The target is a small RNA 2'-O-methyltransferase from Saliniramus, or possibly one domain of it. The site lies where its N-terminal helix meets a short, greasy helical stretch and the loops nearby.

The target sequence: MTNFLHEARFRAVAGVLREAGARRILDLGCGDGDFILHLLDDSQIAAITGVEKDEAALGRLRTRLRDHPLARKVQIIAGDITRPPPGLPQADAIVLVEVIEHLGPGPLQALERVLLRDIAPPLAVITTPNAEMNPLLGVKPGRMRHRDHRFEWDRKRFRAWAEAVAARHGYTLDLTDIAGKHPRFGGASQMAVFARDSSGR

The starting design, an 87-residue minibinder: MSKYDLENMSLEEAMENFREQLREHYRERGEEPDEELVERIVDLLREFARKHGIETAGVALSYMLDQAGDSPMLRRLLERLRESLEQ

Modelled complex:
């Protein structure tokens, strides 16, 4: 079920893709395809490839795409995003929507290498929770929003990680509060946009 | 006005939007809304929106409804919202 929080995150990411003119999208950790379905009505988007290791989630996504008039835009690949199968299609942009907080340190480093060294797309967009909003969401001190999260970072910590990653791989970086804009606490999520531009940006 | 366009709603328009979201939570699960509990939650959401803004209230409600999962009983949501007001 779509709600305001999910819609706000999806609109923020889709807005970046639209502004960049991205047409071929790789959705790493696509789950059961909520973001894929959000993108399908956008005529700029020519192809979306979703990569996900959870077969139950992929089964749900395949069911949602059955009889969808735009299903031909979508390719589904079962795989581990930290060690993806060979032959991923070329993409103008890669997105990770609420994915990295599920990874421990080793897998997160592996994902970084896959994403920005091995694939090295012109554009990568990453969203993750902003821990500073947790008290306003009723999350008790010392707790996280979901038991499946390995971390939830405040904005200072996410910035430090994103800046180091961008510098290591030669990407420019833009950071944005998303899914709310509280003047003190930011948004419920935060977004990093990594861009590489041979024309000088 | 779209139900996701909270920035352009008055406070009471937003409260009606939130009330309908709470009612839909019950109906999607085959239940009749507990109107007394719904109104208690809306009263707290009004206070929350006055303190933190309408958009932040909408985000909080969305998160708390996600946490309720398939349960139509929203008493834990009420407790979470009361606790968040202490921030």
């Amino acid at each position: 079920m779509t709600n305001f929080l999910h819609e706000a995150r999806f609109r923020a990411v889709a807005g970046v893709l639209r502004e960049a003119g991205a047409r071929r999208i790789l959705d790493l950790g696509c789950g059961d395809g909520d973001f894929i379905l959000h993108l399908l009505d956008d005529s700029q988007i020519a192809a979306i490839t979703g990569v996900e290791k959870d077969e139950a989630a992929l089964g749900r996504l395949r069911t949602r795409l059955r009889d969808h008039p735009l299903a031909r835009k979508v390719q589904i690949i079962a795989g581990d995003i930290t060690r993806p199968p060979p032959g991923l299609p070329q993409a103008d942009a890669i997105v990770l929507v609420e994915v990295i907080e599920h990874l421990g340190p080793g897998p997160l480093q592996a994902l970084e290498r896959v994403l920005l060294r091995d694939i090295a797309p012109p554009l990568a967009v990453i969203t993750t929770p902003n821990a500073e909003m947790n008290p306003l969401l009723g999350v008790k001190p010392g707790r996280m929003r979901h038991r499946d999260h390995r971390f939830e970072w405040d904005r200072k910590r996410f910035r430090a990680w994103a800046e180091a990653v961008a510098a290591r791989h030669g990407y420019t970086l833009d950071l944005t509060d998303i899914a709310g804009k509280h003047p003190r606490f930011g948004g419920a999520s935060q977004m990093a946009v990594f861009a590489r531009d041979s024309s000088g940006r | 006005m779209s139900k996701y366009d909270l920035e352009n709603m008055s406070l009471e328009e937003a409260m009606e939007n939130f009330r309908e979201q709470l009612r839909e939570h019950y109906r999607e699960r085959g239940e009749e809304p507990d109107e007394e509990l719904v109104e208690r939650i809306v009263d707290l959401l009004r206070e929350f929106a006055r303190k933190h803004g309408i958009e932040t209230a909408g985000v909080a409600l969305s998160y708390m409804l996600d946490q309720a999962g398939d349960s139509p009983m929203l008493r834990r949501l009420l407790e979470r919202l009361r606790e968040s007001l202490e921030q």

All the structures here were computed, and every verdict comes from a predicted interface, with no affinity measured.

At the start, the binder's Y4, L6, E55 and V59 gathered around the target's F4. Its F48, H52 and S84 lay against target L136, while its Y63 and M64 rested on target L137. Every mutation below is in the binder, and each variant was built on the best design so far and compared with it.

The first variant, E28L with F48Y, was a poorer predicted binder. L28 settled against target M1, which the glutamate had only grazed. Y48 kept the phenylalanine's contact with target L136 and added a hydrogen bond to its backbone. Both look like gains, so the contacts don't explain the result.

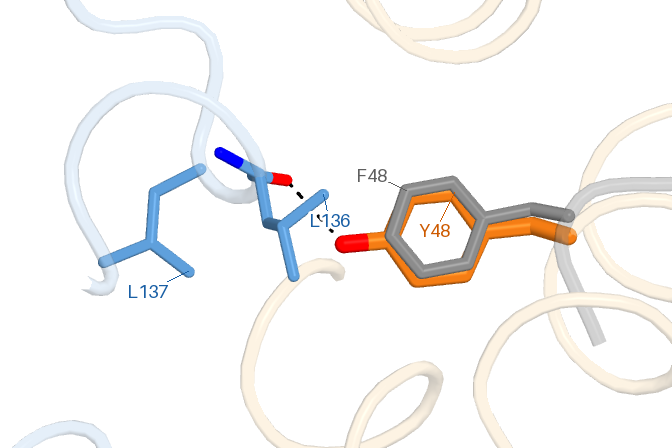
F48Y beside target L136 and L137, with the old side chain in gray, the new one in orange and the target's residues in blue. Here and below, any dashes link polar atoms that lie close in one sampled model; the text goes by what most predictions agree on, which may be fewer bonds.

Combining E28A, Y63N and Q67E had a strongly negative predicted effect. The model could no longer place the binder with confidence. E28 and Q67 had been marginal, but Y63 had lain against target L137, V139 and R145 and hydrogen-bonded to the R145 backbone. Asparagine is too short to span that surface, making Y63N the likeliest cause.

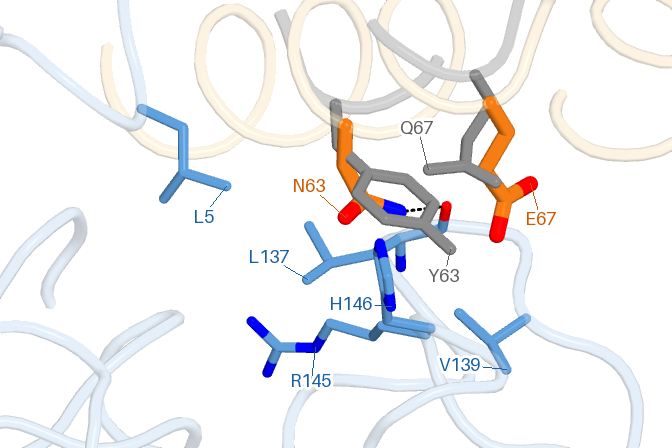
Y63N and Q67E, with target L5, L137, V139, R145 and H146.

H52Y, M64L and Q87R together were expected to hurt. Y52 kept the histidine's contacts and also reached target P183, but L64 lost the methionine's hold on target L137, and R87 drew back from target P135. The whole binder shifted, with its E55 and V59 leaving target F4 and its D5 coming near the like charge of target E7.

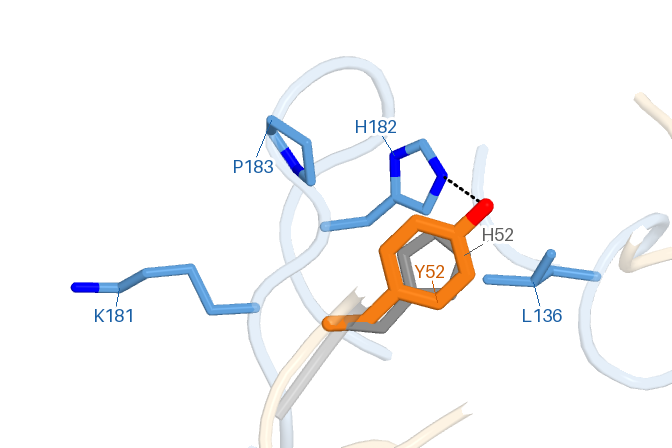
H52Y with target L136, K181, H182 and P183, the old binder laid onto the new pose.

With E28Q, E55Q and V59K, predicted binding fell sharply. No reliable pose emerged. The binder's E55 had touched target F4 and G180, and its V59 had also met that phenylalanine. Putting a long, charged lysine where valine covered a greasy surface may have been the main cost.

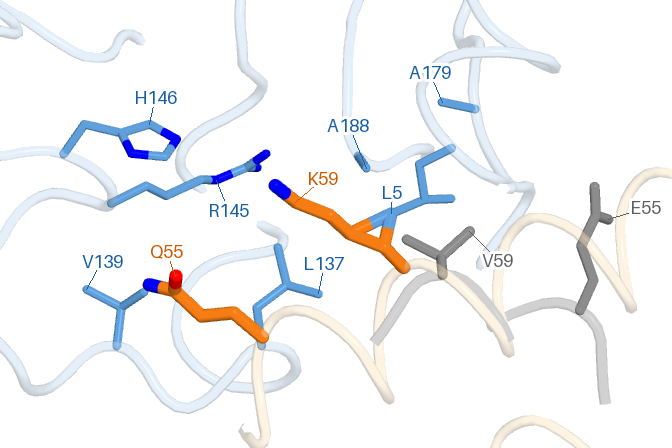
V59K and E55Q, with target L5, L137, V139, R145, H146, A179 and A188.

The variant carrying L6A, E28D and D66Q was a much poorer predicted binder. A6 still touched target F4, and D28 made no lasting contact. The clearest loss was at 66, where aspartate had hydrogen-bonded to target N3 and H6 and glutamine merely brushed target H146. The binder's S84 also came off target L136.

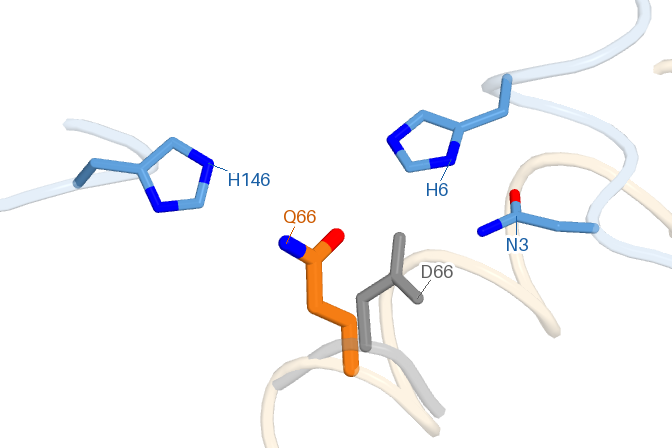
D66Q, with target N3, H6 and H146.

V59Q with Y63F was expected to hurt badly. Again the binding pose was uncertain. Phenylalanine keeps the ring at 63 but lacks the hydroxyl needed to bond with the backbone of target R145, while glutamine makes 59 polar. Either could be responsible, and both positions had been changed in earlier variants with unresolved poses.

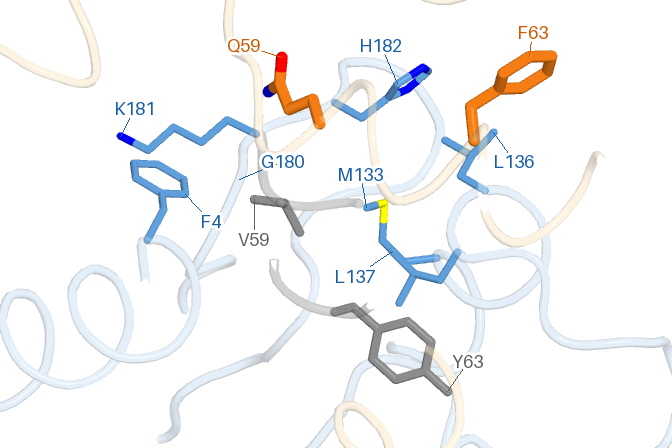
Y63F and V59Q laid onto the earlier design's pose, with target F4, M133, L136, L137, G180, K181 and H182.

Next came Y4F, R80N and Q87V, and the predicted effect was positive. The binder's new F4 kept the tyrosine's contacts with target F4 and E7 and added T2 and N3. V87 reached target L136 and F185 as well as the P135 that glutamine had touched, as might be expected of a nonpolar side chain on a nonpolar patch. Position 80 stayed peripheral. The credit can't be divided, and all three mutations were carried forward.

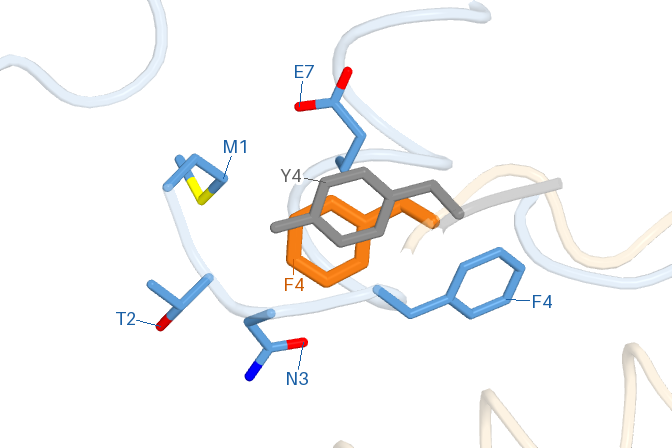
Y4F, with target M1, T2, N3, F4 and E7.

Adding N17A and H25F was expected to help. Alanine at 17 met target F4, where asparagine had made no regular contact, while position 25 stayed clear of the target. The binder's F18 also closed on target F4 as its E55 and V59 moved off, and its D5 formed a salt bridge with target R11. The smaller residue at 17 may have let the first helix approach. This became the best design so far.

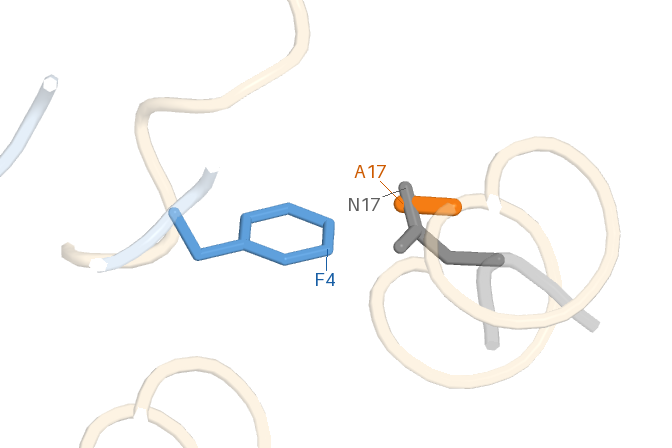
N17A beside target F4.

G58N with V87R gave a much poorer predicted binder. N58 pressed on target F4, which glycine had scarcely reached, but the binder's own F4 lost target T2, N3 and F4. R87 kept target P135 and bonded to the V139 backbone, while giving up the valine's contacts with L136 and F185. The new contacts apparently did not repay the lost packing.

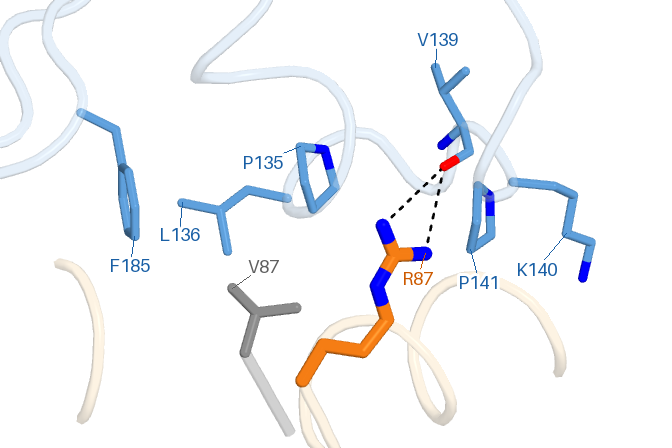
V87R, with target P135, L136, V139, K140, P141 and F185.

For M64Q with S84A, the predicted effect was positive. Q64 replaced the methionine's packing on target L137 with a hydrogen bond to its backbone. A84 gave up the serine's bond to the backbone of target P135 but stayed on L136. Nearby, the binder's T56 moved from target M133 to L136, its A60 met target L137, and its E55 bonded to the backbone of target G180. The pair may have seated the third helix more snugly, and both mutations were kept.

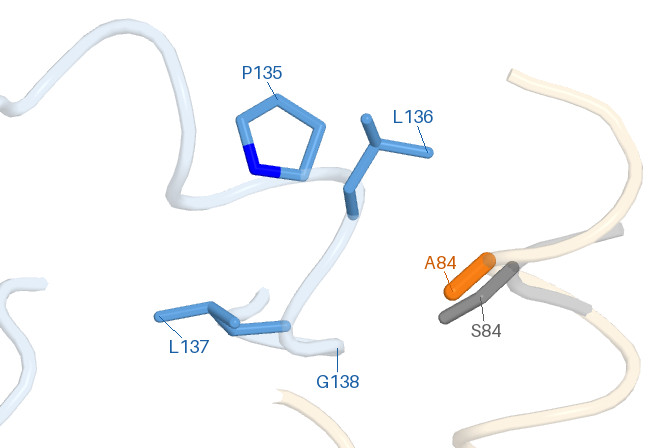
S84A, with target P135, L136, L137 and G138.

L6M, F48Y and V87K were expected to hurt a great deal. M6 touched target F4 as leucine had. Y48 again bonded to the backbone of target L136, but this time lost the packing against it. K87 only skimmed target P135 and L136 and left F185. The salt bridge to target R11 disappeared too, as did the contact between binder A17 and target F4.

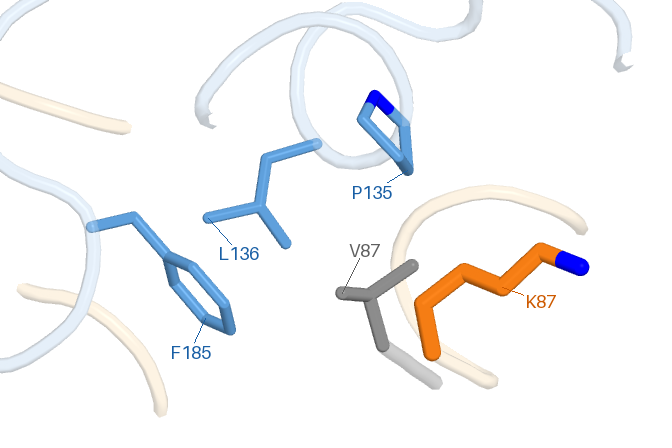
V87K, with target P135, L136 and F185.

The combination of H52Y, N80E and V87R also had a large negative predicted effect. Y52 stayed against target L136 and H182 but lost the histidine's hydrogen bond to H182. E80 turned the asparagine's hydrogen bond with target K140 into a salt bridge. R87 kept only target P135, and the binder's T56 and A60 came away from target L136 and L137. A new charge pair seemingly could not offset the loosening around those leucines.

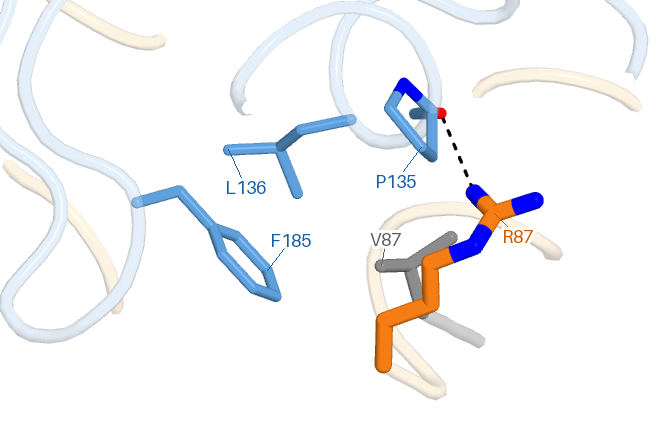
V87R, with target P135, L136 and F185.

Q21D with S62D made a poorer predicted binder. Q21 had rested on target F4, whereas the shorter aspartate just grazed target M1. D62 kept the serine's bond to the backbone of target F4 and added one to L5, but left N3. The binder's A17 slipped off target F4 and its D5 lost target R11, suggesting that the extra bonding came at the expense of the surrounding fit.

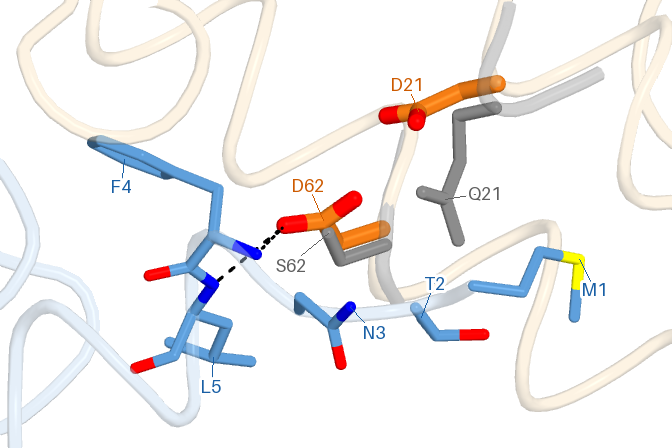
S62D and Q21D, with target M1, T2, N3, F4 and L5.

With S2W, F4K and T56W, the prediction worsened greatly. W2, unlike the serine, lay against target N3 and F4, and W56 extended beyond the threonine's L136 contact to target M133, G180, K181 and H182. But K4 held none of the phenylalanine's contacts, and the salt bridge to target R11 broke. Losing the ring at 4 is a plausible cause, though the bulky tryptophans may have contributed.

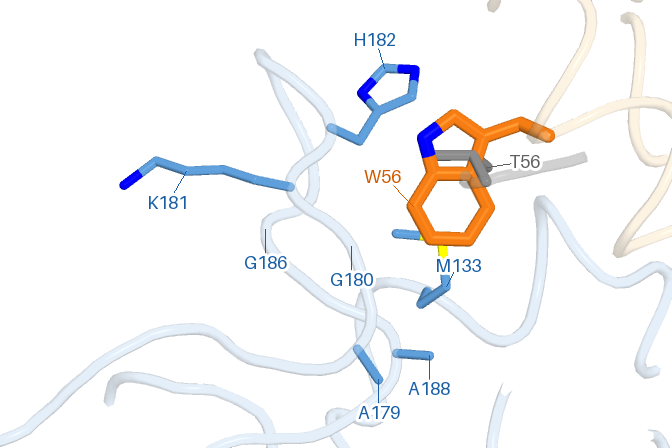
T56W, with target M133, A179, G180, K181, H182, G186 and A188.

E55Q with L61Y was expected to hurt. E55 had lain on target A179 and G180 and bonded to the G180 backbone, while glutamine hardly reached that loop. Y61 made fuller contact with target F4 than leucine had, but binder A17 lost its place there, and binder F4 left target N3 and E7. The larger ring may have crowded its neighbors.

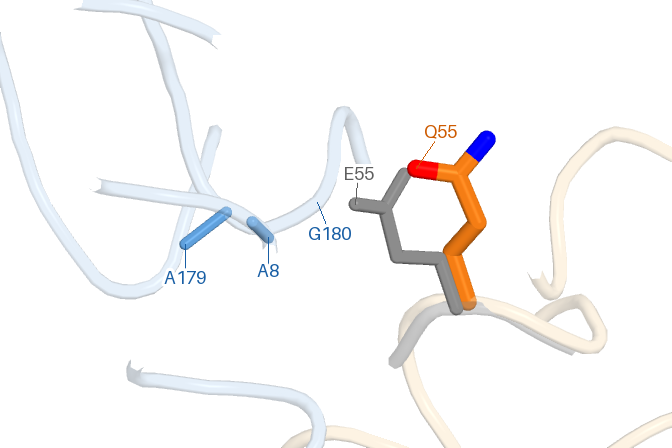
E55Q, with target A8, A179 and G180.

The predicted effect of D5G with A84F was strongly negative. Glycine removed the carboxylate that had paired with target R11. F84 lay on target L137 and G138 instead of the L136 that alanine had touched, perhaps because the ring did not fit the same space. The binder's F4 also lost target T2, N3 and F4.

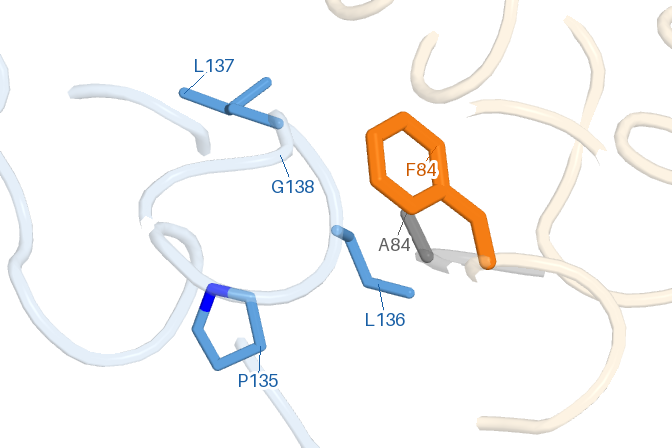
A84F, with target P135, L136, L137 and G138.

T56I with A60L yielded a poorer predicted binder. I56 traded target L136 for M133 and H182, and L60 touched target L137 just as alanine had. The binder's E55 lost its bond to target G180, and its A17 left target F4. Larger side chains here may have propped the third helix away from the surface.

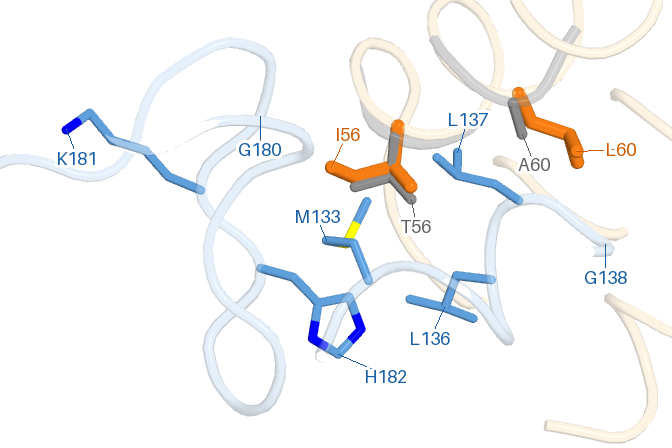
T56I and A60L, with target M133, L136, L137, G138, G180, K181 and H182.

The best design overall was the one completed by M64Q and S84A, which also carried Y4F, N17A, H25F, R80N and Q87V. It was a far better predicted binder than the start, with a confidently modelled interface.

Its sequence: MSKFDLENMSLEEAMEAFREQLREFYRERGEEPDEELVERIVDLLREFARKHGIETAGVALSYQLDQAGDSPMLRRLLENLREALEV

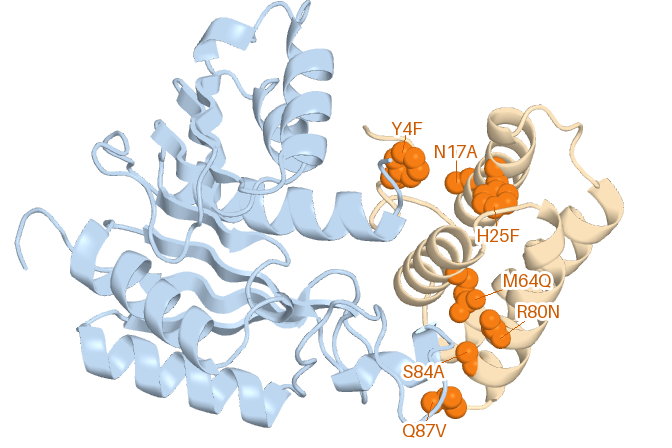
The whole final complex, with the target in pale blue, the binder in pale orange and the side chains that differ from the start as orange spheres.

Because mutations always came in groups, the lessons for individual positions are inferences. The predictions favor a binder that closely covers two greasy patches. Around target F4, they favor phenylalanine at binder position 4 and a small alanine at 17, supported by L6, F18 and Q21. Along the target's P135, L136 and L137, they favor the binder's F48, H52 and Y63, small residues at 56, 60 and 84, and valine at 87, which also reaches target F185. Binder position 59, which ended up against target L5, A179 and A188, appears to need a compact nonpolar side chain.

The favored polar contacts border those patches. The binder's D5 pairs with target R11, its N80 and E83 meet target K140, and its H52 bonds to target H182. Its E55, S62, Y63 and Q64 bond to the target backbone at G180, F4, R145 and L137, respectively.

The predictions argue against lysine or arginine at 87, lysine at 4, polar replacements at 59, tyrosine at 48 or 52, loss of the acid at 5 or 55 or the tyrosine at 63, and added bulk at 56, 60 or 84. An extra hydrogen bond or a bigger side chain generally brought no predicted benefit when it came with the loss of existing packing.